Reshaping a nanobody's interface with a bacterial TPM domain

Our starting design is a nanobody of 112 residues, sitting against a largely helical surface of its target, a bacterial TPM domain-containing protein. All the structures and binding effects here are computed predictions, not laboratory measurements.

The target sequence: MPEKLFSESDRGVIIAAIKAAERKTSGEIQVHIENHCSEDVMDRAAEVFETLKMHKTEERNAVLFYLAVEDHKFAVLGDIGINAVVPSDFWEKIKETMLFHFKKGEFTSGLSNAIEMSGKALQEHFPFENKGDINELPDEISFG

The starting nanobody: EVQLVESGGGLVQAGGSLRLSCVASGITISDRLMAWYRQPPGNERDWVATIVDDSTDYADSVKGRFTVSRDNAKNTLYLQMNSLEPEDTATYYCWDADLNIWGQGTLVTVSS

A model of the two together, with the target as the first chain:
Amino acid sequence: MPEKLFSESDRGVIIAAIKAAERKTSGEIQVHIENHCSEDVMDRAAEVFETLKMHKTEERNAVLFYLAVEDHKFAVLGDIGINAVVPSDFWEKIKETMLFHFKKGEFTSGLSNAIEMSGKALQEHFPFENKGDINELPDEISFG
Amino acid sequence: EVQLVESGGGLVQAGGSLRLSCVASGITISDRLMAWYRQPPGNERDWVATIVDDSTDYADSVKGRFTVSRDNAKNTLYLQMNSLEPEDTATYYCWDADLNIWGQGTLVTVSS
Repeated sequence: MPEKLFSESDRGVIIAAIKAAERKTSGEIQVHIENHCSEDVMDRAAEVFETLKMHKTEERNAVLFYLAVEDHKFAVLGDIGINAVVPSDFWEKIKETMLFHFKKGEFTSGLSNAIEMSGKALQEHFPFENKGDINELPDEISFG
Repeated sequence: EVQLVESGGGLVQAGGSLRLSCVASGITISDRLMAWYRQPPGNERDWVATIVDDSTDYADSVKGRFTVSRDNAKNTLYLQMNSLEPEDTATYYCWDADLNIWGQGTLVTVSS
């Protein structure tokens, strides 16, 4: 079960990181965790992105972190709005940070670091100014 | 060398208060994602509270009773624990997410 690969304690840290990042930006961050990915990981991530309706932000600035933990596959997928403004190597640097931790079994550190990196880019390009509460998308971890 | 050193644990009666400290060296803690965890005797570590920038979040079991904060000038993370219950008995750990480093822990024992 994907939920059993993350303790309830680890879920709390990841959700806190998402909340903290989203308070600073109009962008949205989602994490989707499942056990297996039998297809191309980017194709599966795109499918999850659509299922979670992440393309429906007004500025097209949602970011998905996808993990298939038992297959040791992961992907990071940004929508067209954030992709238009970040450096060409931005997602590669995030993936390198995630891989550095994941190879050591440090899933919580890898995810929280990647969320912080994405949050800084979202804050820089899509700053939160006069919005009240967020909630274009849920702040919960999605499990497949 | 990066180190996190917790202190402030001890024996306290139910209903009492304690303030835990985590002094960091080798890193500057401002704006970092840091957390408090606790490990009750014979159990796994449980998340207690997280701070990142000026945002905080708490486990349901401690909301309203515990407050995480930091003093950037002293490079120190705090956990203020009020209305302590025997179920709060645990070794409390400070954790830095970026480096995935832990302190040595400080024992809190809450007697009835």

Numbering runs sequentially along each chain, without an antibody scheme. The binder's framework residues Tyr37 and Trp47 rest against target Val13, and Leu33 of CDR1 meets target Ala17. CDR2 follows the same helix past target Ala16 and Ala20 and makes polar contacts with the target's Lys19, Arg23 and Lys24. CDR3 reaches a second stretch of the target, around Glu106 and Ser109. Each variant swaps binder residues in the running best, which for now is this design.

We begin with Val52→Ile and Asp57→Trp in CDR2, together with Ala97→Gly in CDR3. The combination is predicted to be strongly deleterious. Originally, binder Val52 lies against target Ala20, binder Asp57 forms a salt bridge with target Lys19, and the backbone of binder Ala97 hydrogen-bonds to target Ser109. The variant cannot be placed reliably. Lost charge, added bulk or a looser backbone could each be responsible.

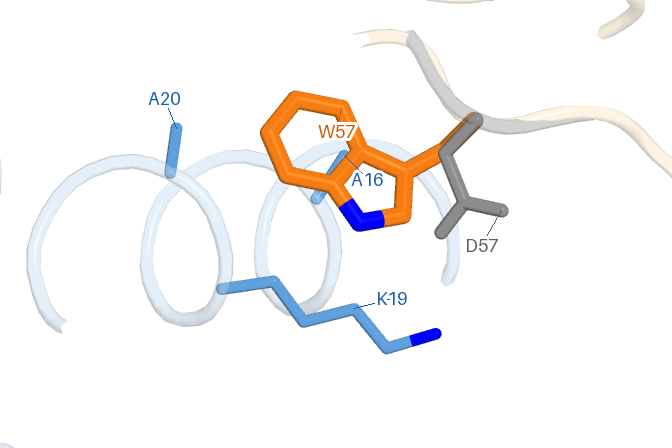
Asp57→Trp laid onto the earlier pose, with the old side chain gray, the new one orange, and target Ala16, Lys19 and Ala20 blue. Only one of the repeated predictions is pictured each time, with dashes for its possible hydrogen bonds; the text follows the consensus of the predictions, so the two can differ.

Next comes Asn100→His in CDR3, which is predicted to be deleterious. The asparagine hydrogen-bonds to target Glu106 and Ser109. A larger ring may fit this polar spot poorly, though there is no trustworthy pose to confirm it.

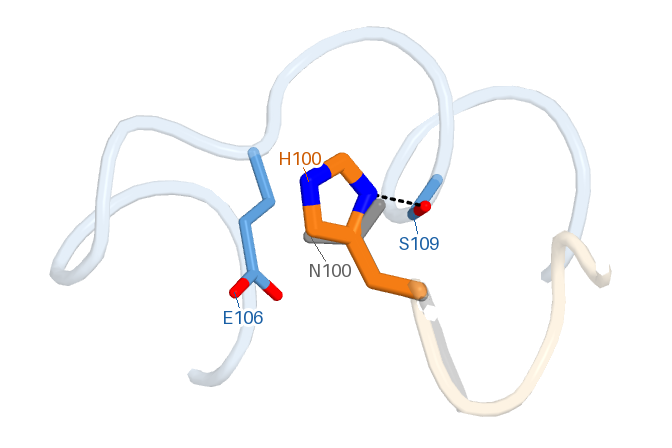
Asn100→His beside target Glu106 and Ser109.

Now take Leu33→Lys, Thr50→Val and Trp95→Tyr, one swap in each CDR. The predicted effect is strongly deleterious. The leucine covers target Ala17, the threonine target Ala16, and the tryptophan target Val13 and Thr108. Bringing a charge to this mostly nonpolar patch while shrinking the aromatic ring could spoil the packing, but the variant's placement is uncertain and no single swap can be blamed.

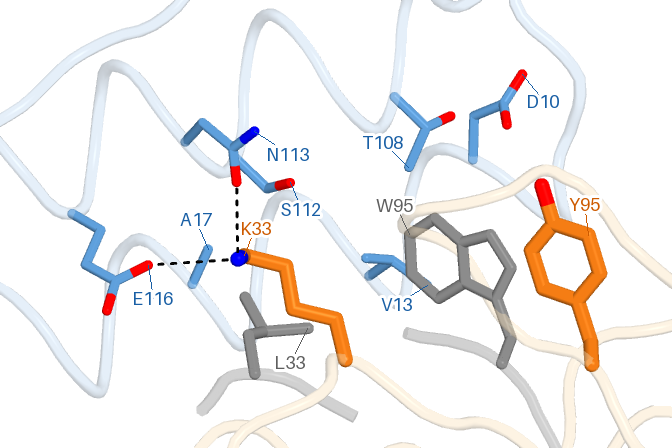
Leu33→Lys and Trp95→Tyr, with target residues including Val13, Ala17 and Thr108.

Ser55→Pro, in CDR2, is predicted to be strongly deleterious. The serine touches target Ala20 and hydrogen-bonds to target Arg23, whereas the proline variant finds no dependable pose. Proline restricts the backbone and lacks an amide hydrogen, so it may distort the loop.

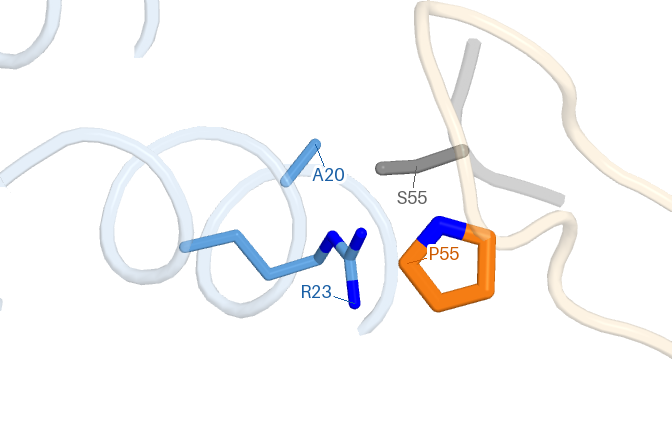
Ser55→Pro laid onto the earlier pose, near target Ala20 and Arg23.

What about Val52→Ile alone? It is predicted to be deleterious. Isoleucine keeps the contact with target Ala20 and also reaches target Glu116, so the contacts do not explain the setback. Touching more of the target need not improve a design.

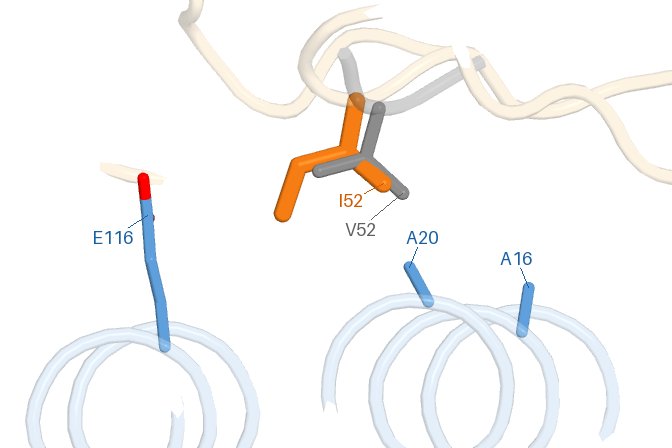
Val52→Ile with target Ala16, Ala20 and Glu116.

In CDR1, the prediction for Asp31→Thr is deleterious. Both side chains merely graze target Glu116, which leaves the cause unclear.

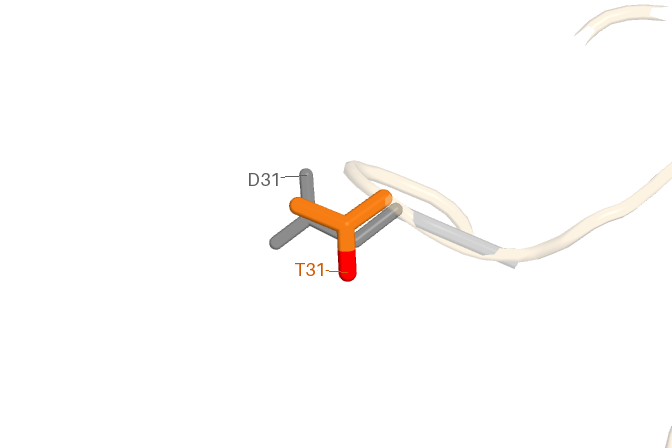
Asp31→Thr, with no target residue close enough to be drawn.

Another variant combines Leu33→Glu, Thr50→Tyr and Asp98→Thr, and is predicted to be strongly deleterious. The leucine and threonine originally meet target Ala17 and Ala16, while the CDR3 aspartate only brushes target His101 and Asn113. No reliable arrangement emerges afterward. A charge and a large ring could both be awkward against those alanines, though we cannot separate the three swaps.

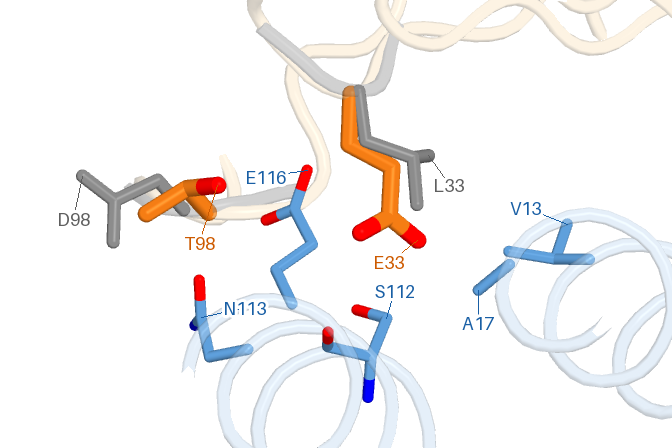
Leu33→Glu and Asp98→Thr laid onto the earlier pose, with target residues including Val13, Ala17 and Asn113.

Arg32→His, in CDR1, is predicted to be neutral. The arginine has no consistent partner, and the histidine just skims target Lys24, with the binder in a different pose. Neither seems to contribute much, and the starting design remains the running best.

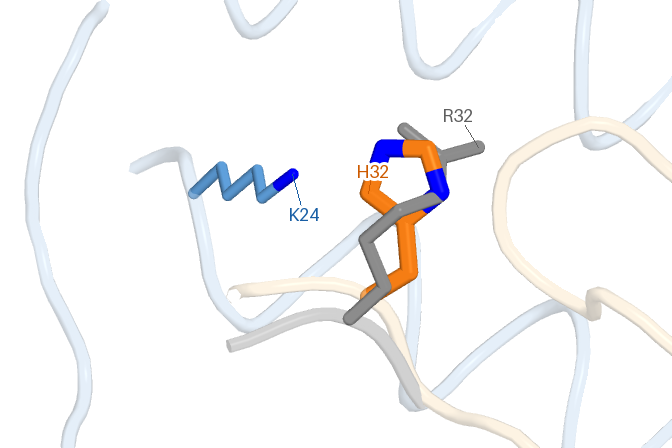
Arg32→His near target Lys24, with the old binder laid onto the new pose.

Back in CDR2, Asp57→Ser has a deleterious predicted effect. Serine still rests on target Ala16, but the salt bridge to target Lys19 is gone. That suggests the negative charge is a useful part of this position.

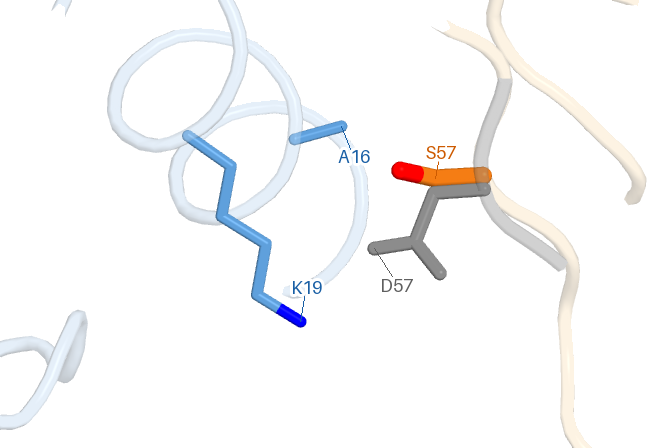
Asp57→Ser with target Ala16 and Lys19.

The single swap Thr50→Leu is predicted to be strongly deleterious. Threonine sits against target Ala16, and with leucine the binder has no convincing placement. An alanine lets a partner come close to the helix backbone, so there may be little room for a longer side chain, even a hydrophobic one.

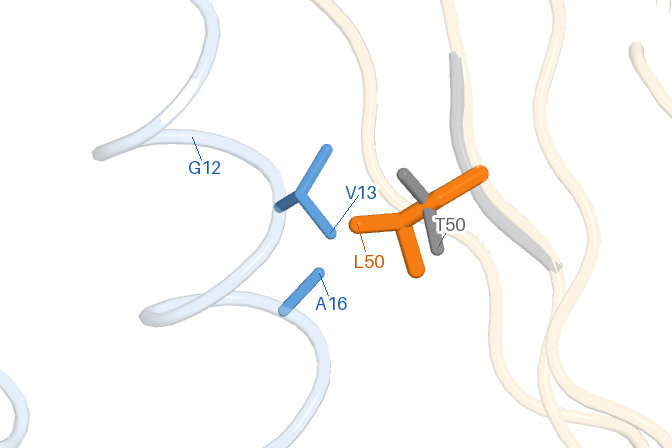
Thr50→Leu laid onto the earlier pose, by target Gly12, Val13 and Ala16.

Now consider Asp53→Glu in CDR2 with Asp98→Arg and Asn100→Ser in CDR3. Together they are predicted to be beneficial. Binder Glu53 preserves the salt bridge to target Lys24. Binder Arg98 forms a new one with target Glu116, where the aspartate hardly engaged the target. Binder Ser100 gives up the asparagine's hydrogen bonds but stays against target Glu106, and binder Ala97 gains a backbone hydrogen bond to target Asn113. The new charge pair is a plausible explanation, although no variant isolates it. All three swaps enter the running best.

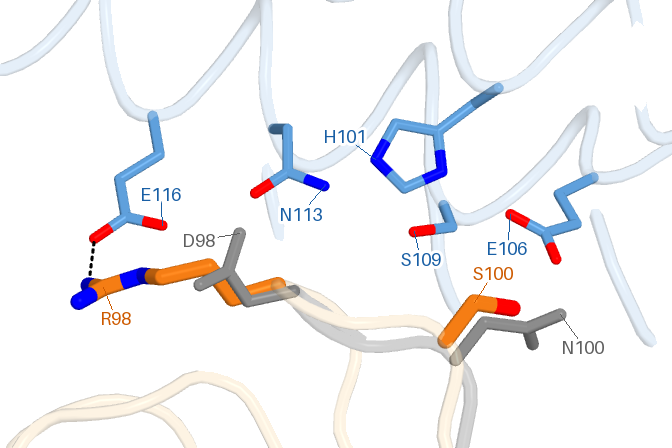
Asp98→Arg and Asn100→Ser with target His101, Glu106, Ser109, Asn113 and Glu116.

On that background, Asp57→Glu is predicted to be beneficial. In the running best, the aspartate pairs with target Lys19 but no longer rests on target Ala16. Glutamate does both, probably because its extra methylene adds reach and packing surface while keeping the charge. This swap is carried forward too.

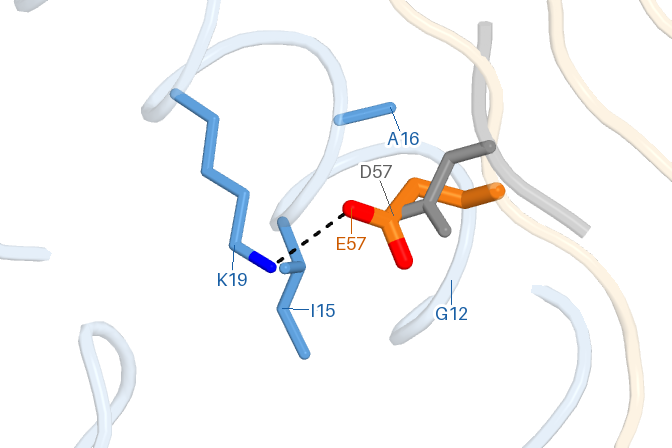
Asp57→Glu among target Gly12, Ile15, Ala16 and Lys19.

For Leu33→Thr, Trp95→Phe and Ala97→Ser together, the prediction is strongly deleterious. Beforehand, the leucine and tryptophan share target Val13 and between them cover the target's Ala17, Thr108 and Ser109, while the alanine's backbone bonds to target Ser109 and Asn113. The variant's pose is too uncertain to read. Shrinking two packing residues may leave gaps, though the serine could also matter. We keep the running best.

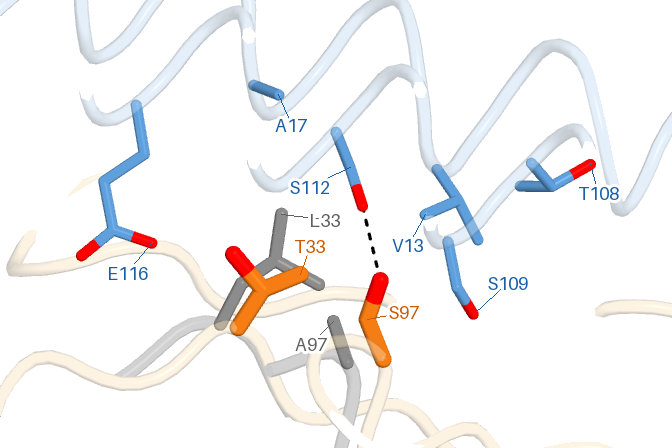
Ala97→Ser and Leu33→Thr, with target residues including Val13, Ala17 and Ser109.

We return to CDR2 for Ser55→Val, which is predicted to be beneficial. By this stage the serine makes only glancing contact with target Arg23. Valine nestles among the target's Ala16, Lys19, Ala20 and Arg23, and elsewhere binder Arg98 gains packing against target Asn113. Lysine and arginine have hydrocarbon stems, which with the alanines probably make a good seat for a small hydrophobic group. Valine has no hydroxyl either, so proline's earlier result more likely reflects its shape, although the backgrounds differ. Valine joins the running best.

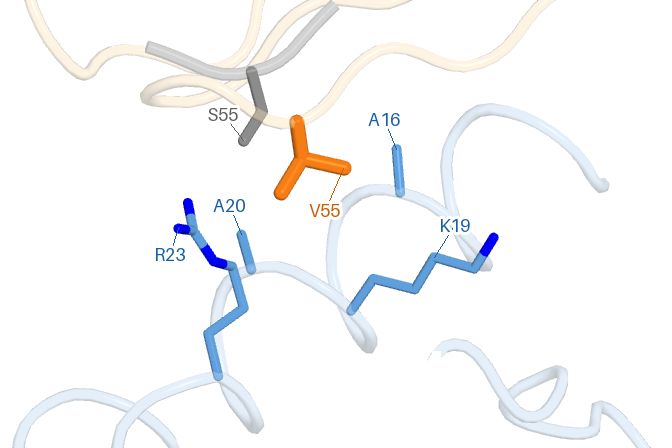
Ser55→Val with target Ala16, Lys19, Ala20 and Arg23.

In CDR1, Leu33→Asp is predicted to be deleterious. The leucine's packing against target Val13 and Ala17 gives way to a negative charge near the equally negative target Glu116. Binder Trp95 also loses contact with target Ser109, and binder Ala97 loses its hydrogen bond to target Asn113. Lost packing and repulsion seem to unsettle the neighboring CDR3, and the leucine stays.

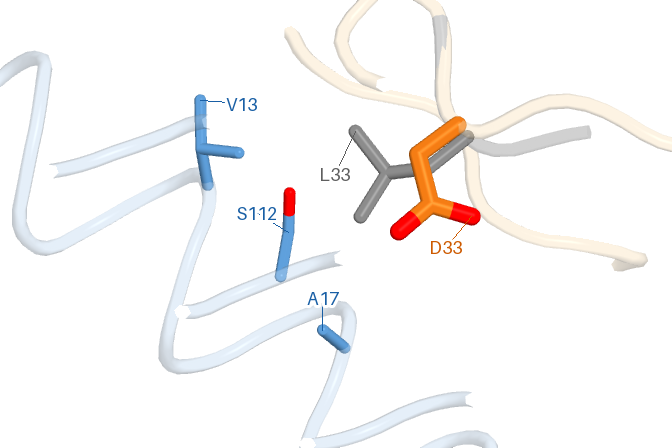
Leu33→Asp with target Val13, Ala17 and Ser112.

The best design overall therefore carries Asp53→Glu, Ser55→Val, Asp57→Glu, Asp98→Arg and Asn100→Ser. It is predicted to be far better than the start, and its interface is modelled with confidence.

Its sequence: EVQLVESGGGLVQAGGSLRLSCVASGITISDRLMAWYRQPPGNERDWVATIVEDVTEYADSVKGRFTVSRDNAKNTLYLQMNSLEPEDTATYYCWDARLSIWGQGTLVTVSS

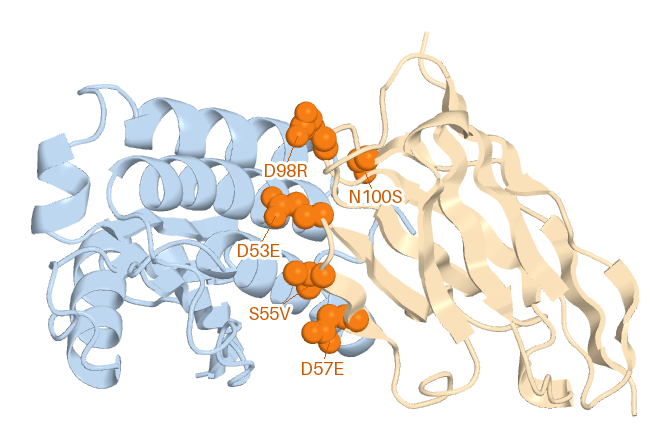
The whole final complex, with the target pale blue, the binder pale orange, and the side chains that differ from the start as orange spheres.

So what does this target want? The predictions favor close nonpolar packing along its Val13, Ala16, Ala17 and Ala20. The binder supplies this with larger hydrophobic residues at Leu33, Trp47 and Trp95, and compact branched ones at Thr50, Val52 and Val55.

Around that core, they favor complementary charges. Binder position 57 does best with glutamate, facing target Lys19. The best design also pairs binder Arg98 with target Glu116, binder Asp54 with target Arg23, and binder Glu44 with target Lys4, though none of these is tested alone. In CDR3, binder Ala97 holds its backbone close enough to hydrogen-bond to target Ser109 and Asn113.

As for what to avoid in the binder, the predictions argue against extra bulk at positions 50 and 52, proline at 55, losing the acid at 57, threonine at 31, and a charge, most clearly aspartate, in place of Leu33.